The target is a ribbon-helix-helix antitoxin from Oscillospiraceae, possibly just one domain of it: MNNPVTTREWIGRRRLRASVDRTLGVKVPKAVFDEAEAYARRKMAFQNEVLGLDRGDEYLKLLIPDVIREMALAARYDGRRATA

The starting binder is an antibody Fv, numbered sequentially along each chain: VH: DVQLQESGPSLVKPSQTLSLTCSVTGDSITSKAWSWIRKFPGNRLEYMGYVYNPDRTFYNPSLKSRISITRDTSKNQYYLDLNSVTTEDTATYYCANLKNFYWGQGTLVTVSA VL: DIVLTQSPATLSVTPGNSVSLSCRASQSVFRQLHWYQQKSHESPRLLIKYARKRLSGIPSRFRGRGRGTRFRLSINSVETEDFGMYFCQQIDNELFTFGGGTKLEIK

The two are predicted to dock like this:
Amino acid sequence: MNNPVTTREWIGRRRLRASVDRTLGVKVPKAVFDEAEAYARRKMAFQNEVLGLDRGDEYLKLLIPDVIREMALAARYDGRRATA
Amino acid sequence: DVQLQESGPSLVKPSQTLSLTCSVTGDSITSKAWSWIRKFPGNRLEYMGYVYNPDRTFYNPSLKSRISITRDTSKNQYYLDLNSVTTEDTATYYCANLKNFYWGQGTLVTVSA
Amino acid sequence: DIVLTQSPATLSVTPGNSVSLSCRASQSVFRQLHWYQQKSHESPRLLIKYARKRLSGIPSRFRGRGRGTRFRLSINSVETEDFGMYFCQQIDNELFTFGGGTKLEIK
């Protein structure tokens, strides 16, 4: 798909990213945010479709920081496991 | 109020198909995922799978060759078929809706020669 | 499959005392974890959804905490009606696995 992201989608994603940065107290690299957002949106879509929940941006604002924290923790564990 | 009620045989012979019905009252089954869960002797719970619509089902991989979960929206019922049962399939079977956390009362099915 | 390991398997307690039940996941389930109570001859009853959110009507002595791979259910000042089985369930993926359970019994 070569179509650009809509202006509304771009603004919405920018606000979400800013909220995540504020929650974590750091400026999250774009690649890290994009990976966490993709995971969180798949999780949200599953919950909305399968469990019939009505999750939206407020849920993502809570879930994405948690995904990023877990990504960072996993990276540190991989380094420590190499020293065992 | 939403109620789920399991029905079907309480005794099934090995190698036969275990077939159960869940009758749902107080809600339509057309817009939610509807689950089967079983509890073995010794209090272990196993999630068996769900049906959302004919094109969207999920089955526990440990059961995938033997299990089928289907629905009939005109009767507001959904069904469990478990093929080729053994004594290890003896359990209390529950129908459940995990969105609203409704559970049937459960039905004990014994698999015995 | 995401494996949930509950400990201890059996917990004996005198009414009035407090307990903490453990549920450990084989991989992160974030906060996608529920706690159920099941008494003899009854269907499971949801106590805590999404790790920490107590359902309406559940006494405040029940508290859930944790995220990621380690979760706890605390029961402050256990009452006689609290005895029975307790299960955790993850809802992070479609295979909604349960823990093996903790039996809470009178000491």

The site includes the target's helical residues Tyr39, Lys43, Phe46, Gln47, Glu49, Val50, Leu51, Leu63, Asp66, Val67, Arg69 and Glu70, with Gly52, Leu53 and Arg55 in a loop. Every structure and every verdict on binding here comes from computation, with no measurement behind it. Each candidate is compared with the parent, the best design up to that point. Binder residues are marked VH or VL, and unmarked residues belong to the target.

What happens with VL D92Y, in CDR-L3? The candidate ties with the parent in silico and is set aside. VL Asp92 makes a salt bridge and a backbone hydrogen bond with Lys43. Tyrosine cannot supply that charge, but its pose is too uncertain to show what compensates.

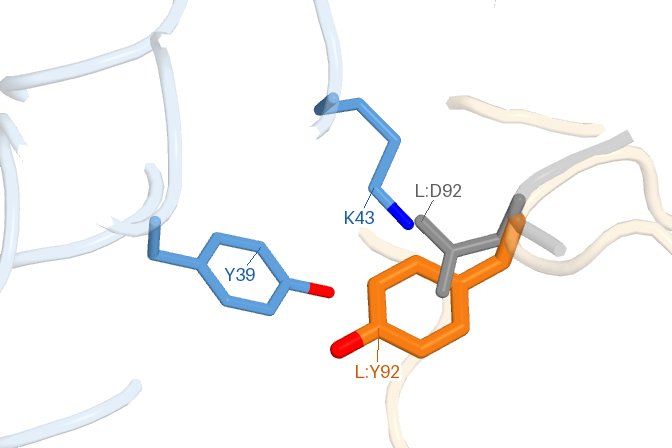
VL D92Y is laid onto the parent's pose near Tyr39 and Lys43, with the old side chain gray, the new one orange and target residues blue. These views use one predicted model apiece and draw its polar contacts as dashes; a bond that most other predictions lack is treated as absent in the text.

How does VH Y52T+F58Y fare in CDR-H2? It outperforms the parent in silico, and both substitutions are kept. VH Thr52 only grazes Glu49, as the tyrosine did, and neither aromatic at VH 58 holds a steady target contact. The contacts leave this gain unexplained.

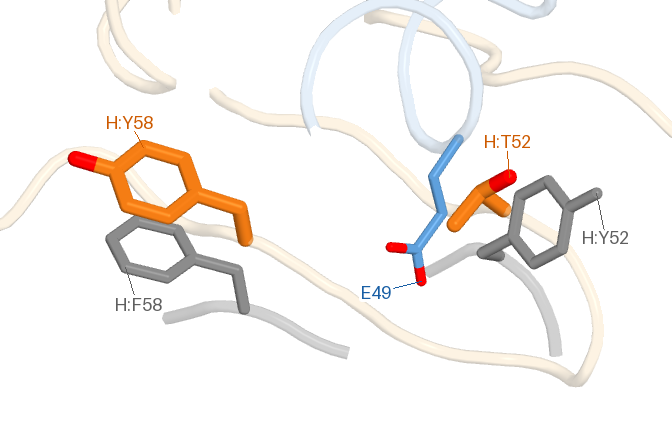
VH Y52T+F58Y is shown with Glu49.

What about VL F30Q+Q32K, in CDR-L1? This pair underperforms badly in silico. In the parent, VL Phe30 lies against Tyr39, Leu63, Asp66, Val67 and Glu70, while VL Gln32 hydrogen-bonds to Gln47 and Tyr59. The candidate has no reliable pose. Taking a ring off that broad, partly hydrophobic surface is a plausible cost, though the new lysine may share the blame.

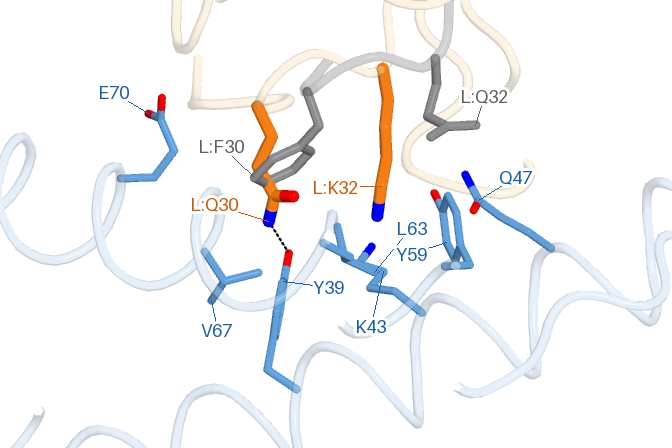
VL F30Q+Q32K is shown with Tyr39, Gln47, Tyr59, Leu63 and Val67.

Where does VL I91R+E94Y, in CDR-L3, leave us? It underperforms in silico, so the parent stands. VL Ile91 sits at the fringe of Phe46, Gln47 and Leu51, and VL Glu94 rests on Phe46. Neither replacement can be placed with confidence. Arginine may be awkward beside such nonpolar side chains, but we cannot separate its effect from the tyrosine's.

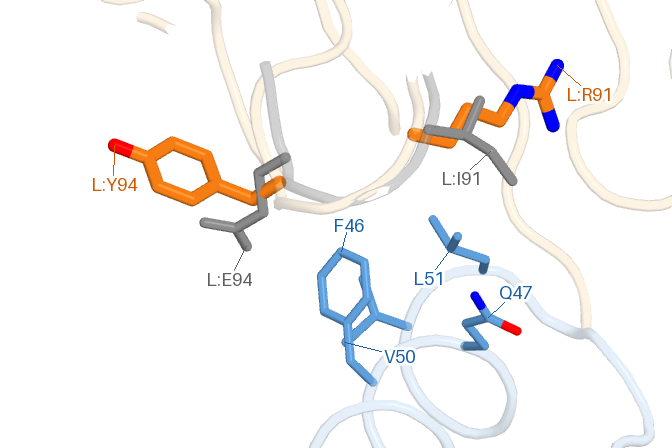
VL I91R+E94Y is shown with Phe46, Gln47, Val50 and Leu51.

What does VH L98N do in CDR-H3? In silico it outperforms the parent by a wide margin and takes its place. VH Leu98 has no lasting target contact, whereas VH Asn98 hydrogen-bonds to the backbone of Val50 and packs against Leu51. Even a hydrophobic stretch has polar backbone atoms, and a small amide probably suits this spot because it can satisfy one. Elsewhere, VL Ser28 gains a hydrogen bond to Glu70, and VL Gln32 loses its bond to Gln47.

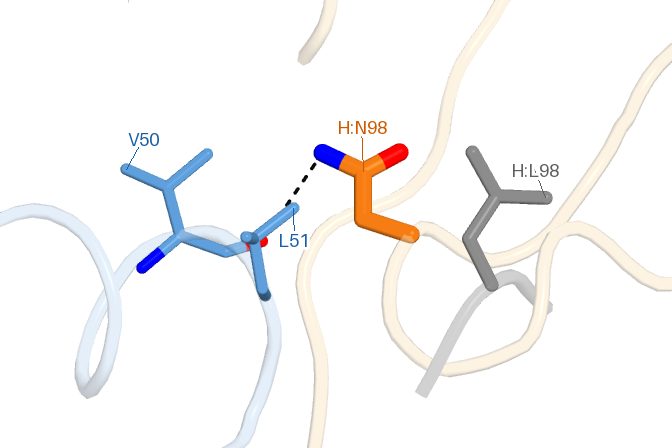
VH L98N is shown with Val50 and Leu51.

And if CDR-L1 takes VL R31K+Q32M? The candidate outperforms in silico and becomes the parent. VL Arg31 had a salt bridge with Asp66, while VL Lys31 has no steady partner. VL Gln32 was by now only brushing Gln47, Leu51, Arg55 and Tyr59, and VL Met32 settles against Gln47. Flexible, nonpolar packing may be worth more here than the lost charge pair, although neither substitution is tested alone.

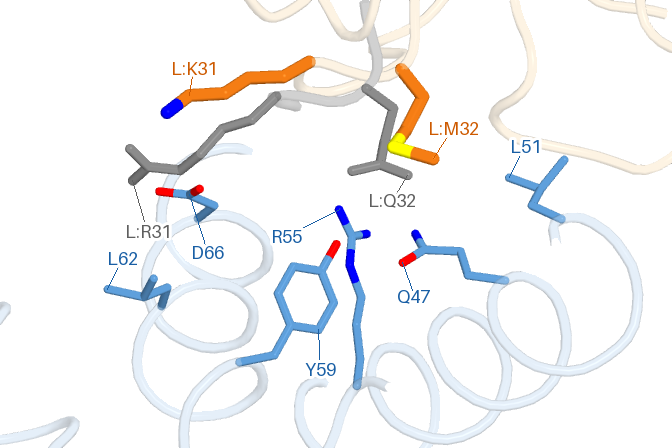
VL R31K+Q32M is shown with Gln47, Leu51, Arg55, Tyr59 and Asp66.

What follows from VL M32Y at that same position? It underperforms heavily in silico, and methionine stays. VL Tyr32 trades packing on Gln47 for a hydrogen bond to it and leans on Lys43, while VL Lys31 gains a salt bridge with Asp66. However, VL Ser28 comes off Glu70 and VL Phe30 comes off Leu63. The rigid ring seems to shift the loop, costing more than the new bonds return.

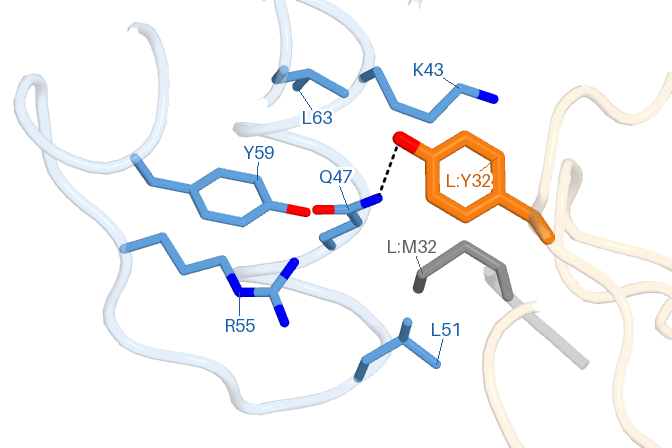
VL M32Y is shown with Lys43, Gln47 and Leu63.

How does CDR-H2 respond to VH T52S+R56E? The result is a draw in silico, and the parent is retained. VH Thr52 skims Glu49 and Val50, and VH Arg56 forms a salt bridge with Glu49; neither replacement keeps a steady contact. VL Tyr50 picks up Leu53 as VL Phe96 loses Val50. Since even a charge reversal is tolerated in this pair, that salt bridge appears dispensable.

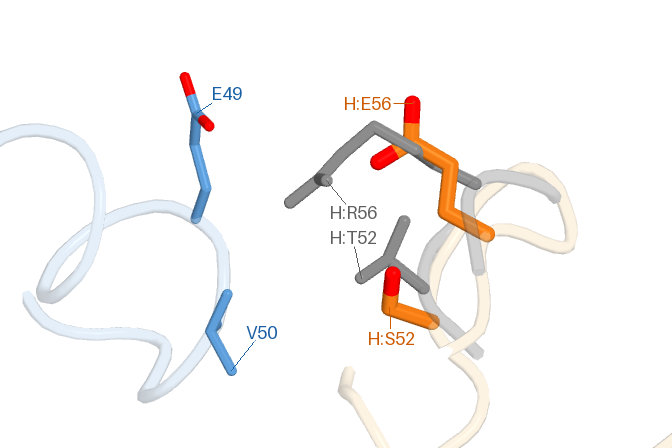
VH T52S+R56E is shown with Glu49 and Val50.

What comes of VH N98S+F101Y, both in CDR-H3? The candidate underperforms in silico. VH Ser98 preserves both the bond to the Val50 backbone and the packing on Leu51, and VL Asp92 gains a backbone hydrogen bond to Lys43. But VH Tyr101 loses the contact that phenylalanine makes with Leu51. That points toward the added hydroxyl as the trouble, without clearing the serine.

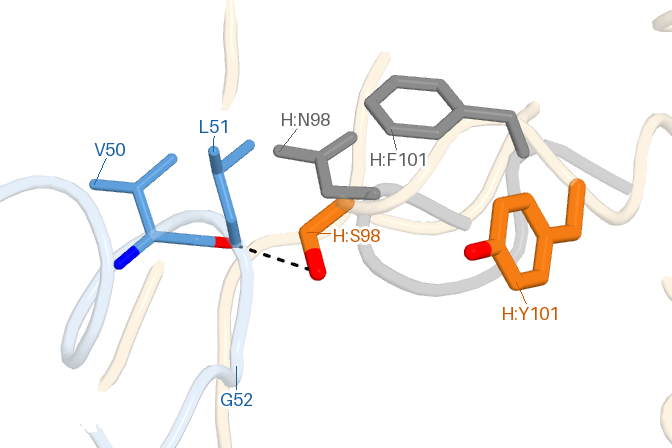
VH N98S+F101Y is shown with Val50, Leu51 and Gly52.

Suppose CDR-H2 and CDR-H3 change together, with VH R56Y+K99Y? In silico this underperforms severely. The parent's VH Arg56 pairs with Glu49, and its VH Lys99 lies along Leu51 and Gly52; the candidate yields no trustworthy pose. Because the Glu49 bridge was lost earlier without harm, suspicion falls on a bulky ring at VH 99, though crowding at VH 56 remains possible.

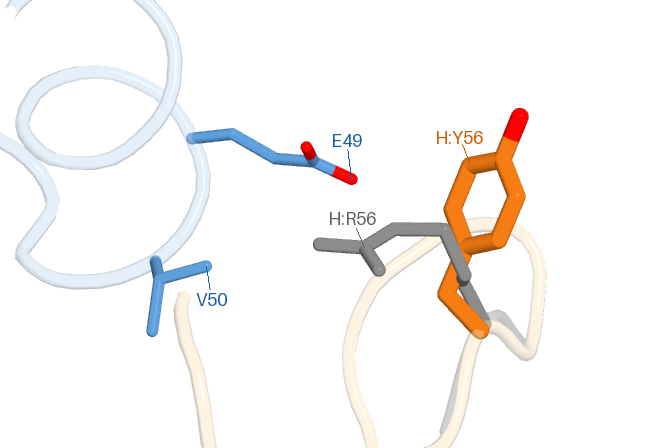
VH R56Y, from VH R56Y+K99Y, is laid onto the parent's pose near Glu49 and Val50.

What do we get from VH N98L plus VL M32E? The combination underperforms in silico and is dropped. VH Leu98 touches Leu51 but cannot make asparagine's hydrogen bond to the Val50 backbone. VL Glu32 exchanges methionine's packing on Gln47 for a salt bridge with Arg55 and a hydrogen bond to Tyr59. Hydrogen bonds also appear from VH Lys99 to the Gly52 backbone and from the VL Asp92 backbone to Lys43. Undoing the earlier gain at VH 98 could account for the decline, so glutamate's own effect stays open.

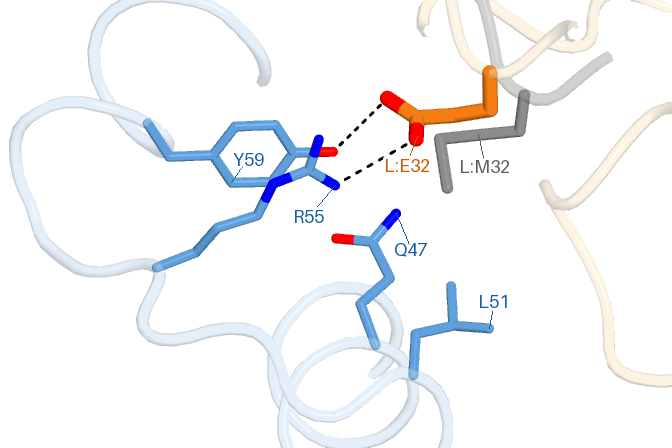
VL M32E, paired with VH N98L, is shown with Gln47, Leu51, Arg55 and Tyr59.

What is the effect of VL F96K, in CDR-L3? Here the candidate underperforms by a large margin in silico. VL Phe96 nestles against Phe46, Val50 and Leu51, all of which lysine scarcely reaches. New packing of VH Lys32 on Gly52 and VL Tyr50 on Leu53 does not make up for it. This single substitution suggests that the hydrophobic cluster needs a nonpolar face against it.

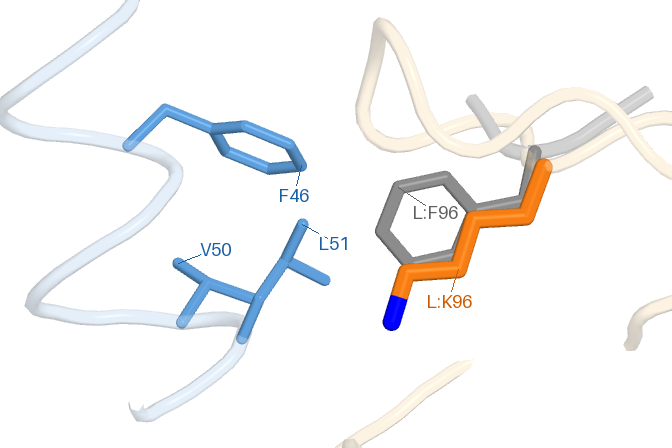
VL F96K is shown with Phe46, Val50 and Leu51.

How about VH Y50L in CDR-H2 plus VL N93M in CDR-L3? The pair underperforms the parent in silico. VH Leu50 packs on Val50 just as tyrosine does. VL Asn93 only grazes Phe46, and methionine merely extends that light touch to Tyr39 and Lys43. VH Thr52 and VH Tyr58 even gain contacts with Glu49, the latter also with Phe46. Nothing in these contacts accounts for the decline.

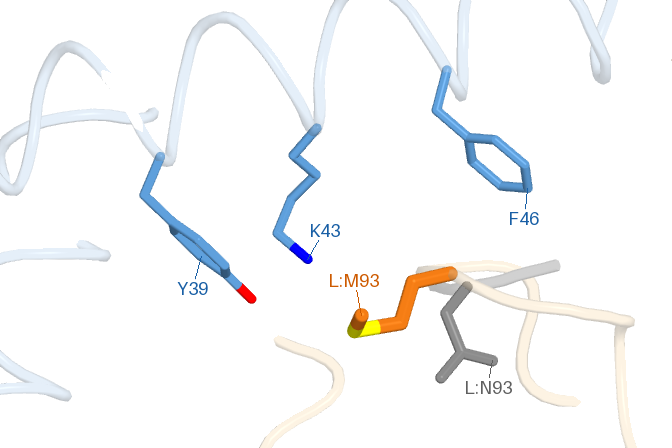
VL N93M, paired with VH Y50L, is shown with Tyr39, Lys43 and Phe46.

Where does VH R56K plus VL I91L land? It runs level in silico and is not adopted. VH Lys56 keeps the salt bridge with Glu49, VL Leu91 keeps the packing on Leu51, and VL Tyr50 adds a contact with Leu53. Each replacement has much the same chemistry as the original and seems to do the same job.

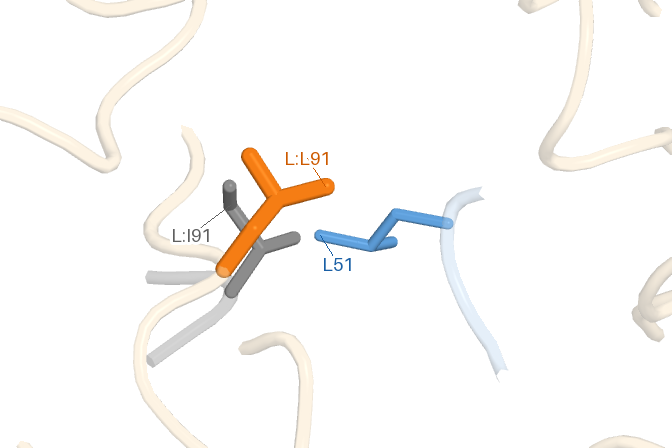
VL I91L, paired with VH R56K, is shown with Leu51.

What does CDR-H2 make of VH T52R? The candidate matches the parent in silico, so threonine remains. Where VH Thr52 hardly meets Glu49 and Val50, arginine packs against Glu49 and forms a salt bridge with it. VL Tyr50 also gains Leu53. Yet VH Arg56 loses its own bridge to Glu49, and VH Asn98 loses its bond to the Val50 backbone, so gains and losses may cancel.

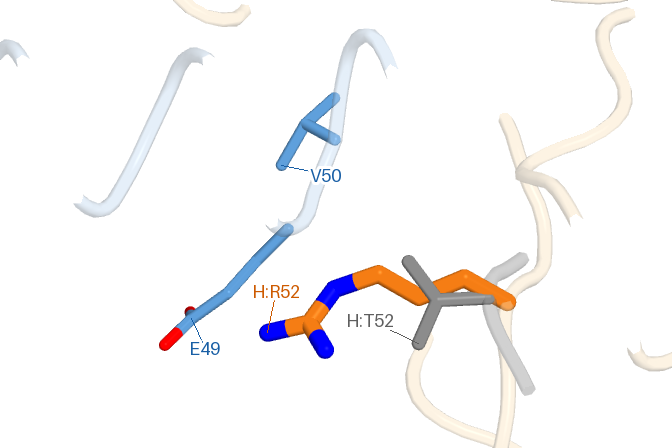
VH T52R is shown with Glu49 and Val50.

And VL F96W, back in CDR-L3? It underperforms in silico, though less sharply than lysine. Tryptophan covers Phe46, Val50 and Leu51 as phenylalanine does, but VH Ala33 loses its packing on Val50. The larger ring probably nudges its neighbours, which would make size matter here as well as hydrophobicity.

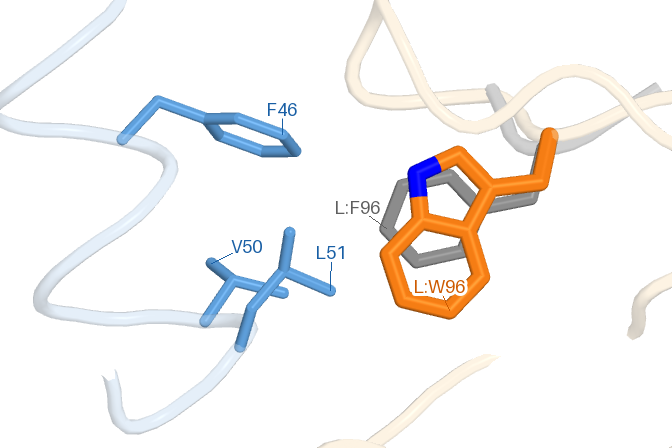
VL F96W is shown with Phe46, Val50 and Leu51.

What happens when CDR-H2 and CDR-L2 take VH Y50D plus VL Y50R? The candidate greatly underperforms in silico. VH Tyr50 rests on Val50, which aspartate hardly touches. VL Tyr50 lightly meets Leu51 and Leu53, whereas arginine brings a positive charge close to Arg55. Lost nonpolar packing and charge repulsion are both plausible causes.

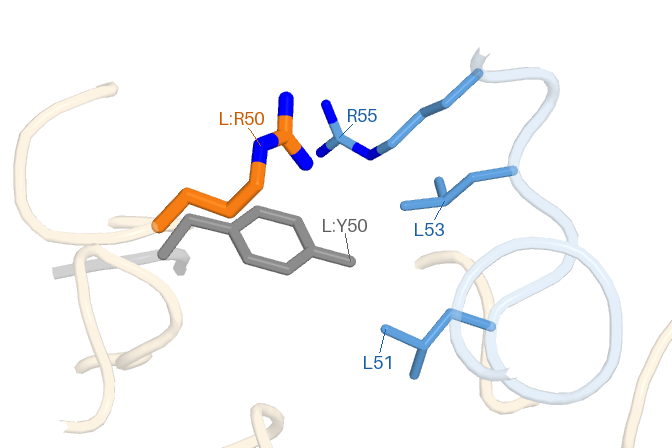
VL Y50R, paired with VH Y50D, is shown with Leu51, Leu53 and Arg55.

The best design overall carries VH Y52T+F58Y+L98N and VL R31K+Q32M. It far outperforms the starting Fv in silico, with moderate confidence in its predicted interface.

Its sequence is: VH: DVQLQESGPSLVKPSQTLSLTCSVTGDSITSKAWSWIRKFPGNRLEYMGYVTNPDRTYYNPSLKSRISITRDTSKNQYYLDLNSVTTEDTATYYCANNKNFYWGQGTLVTVSA VL: DIVLTQSPATLSVTPGNSVSLSCRASQSVFKMLHWYQQKSHESPRLLIKYARKRLSGIPSRFRGRGRGTRFRLSINSVETEDFGMYFCQQIDNELFTFGGGTKLEIK

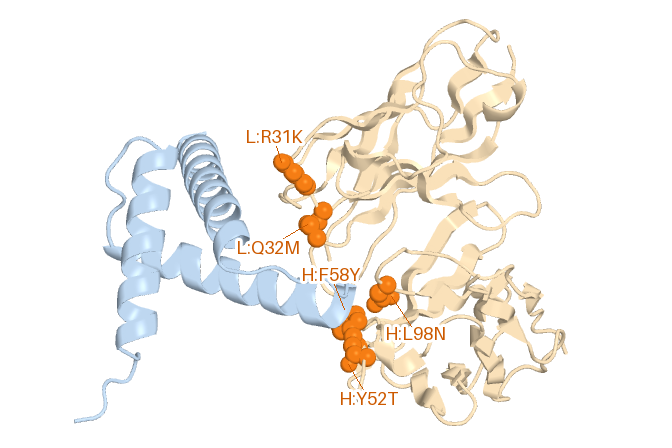
The final complex is shown with the target pale blue, the binder pale orange and the side chains that differ from the start as orange spheres.

So what does this target want from a binder? The predictions favor close, mostly nonpolar packing around Phe46, Val50 and Leu51. Phenylalanine suits VL 96 better than lysine or tryptophan, supported by VH Ala33, VH Tyr50, VH Phe101 and isoleucine or leucine at VL 91. At VH 98 they favor asparagine, a small polar side chain able to reach the Val50 backbone, with VH Lys99 alongside Leu51 and Gly52. On the second patch, the favored design keeps VL Phe30 spread across Tyr39, Leu63 and Val67, with a flexible methionine at VL 32 against Gln47.

The salt bridges of VH Arg56 with Glu49 and VL Asp92 with Lys43 look negotiable, and extra polar contacts do not reliably improve predicted binding. The predictions argue against charges in the hydrophobic cluster and bulky rings at VL 32. More tentatively, since the evidence comes from paired substitutions, they also discourage tyrosine at VH 99 and a positive charge facing Arg55.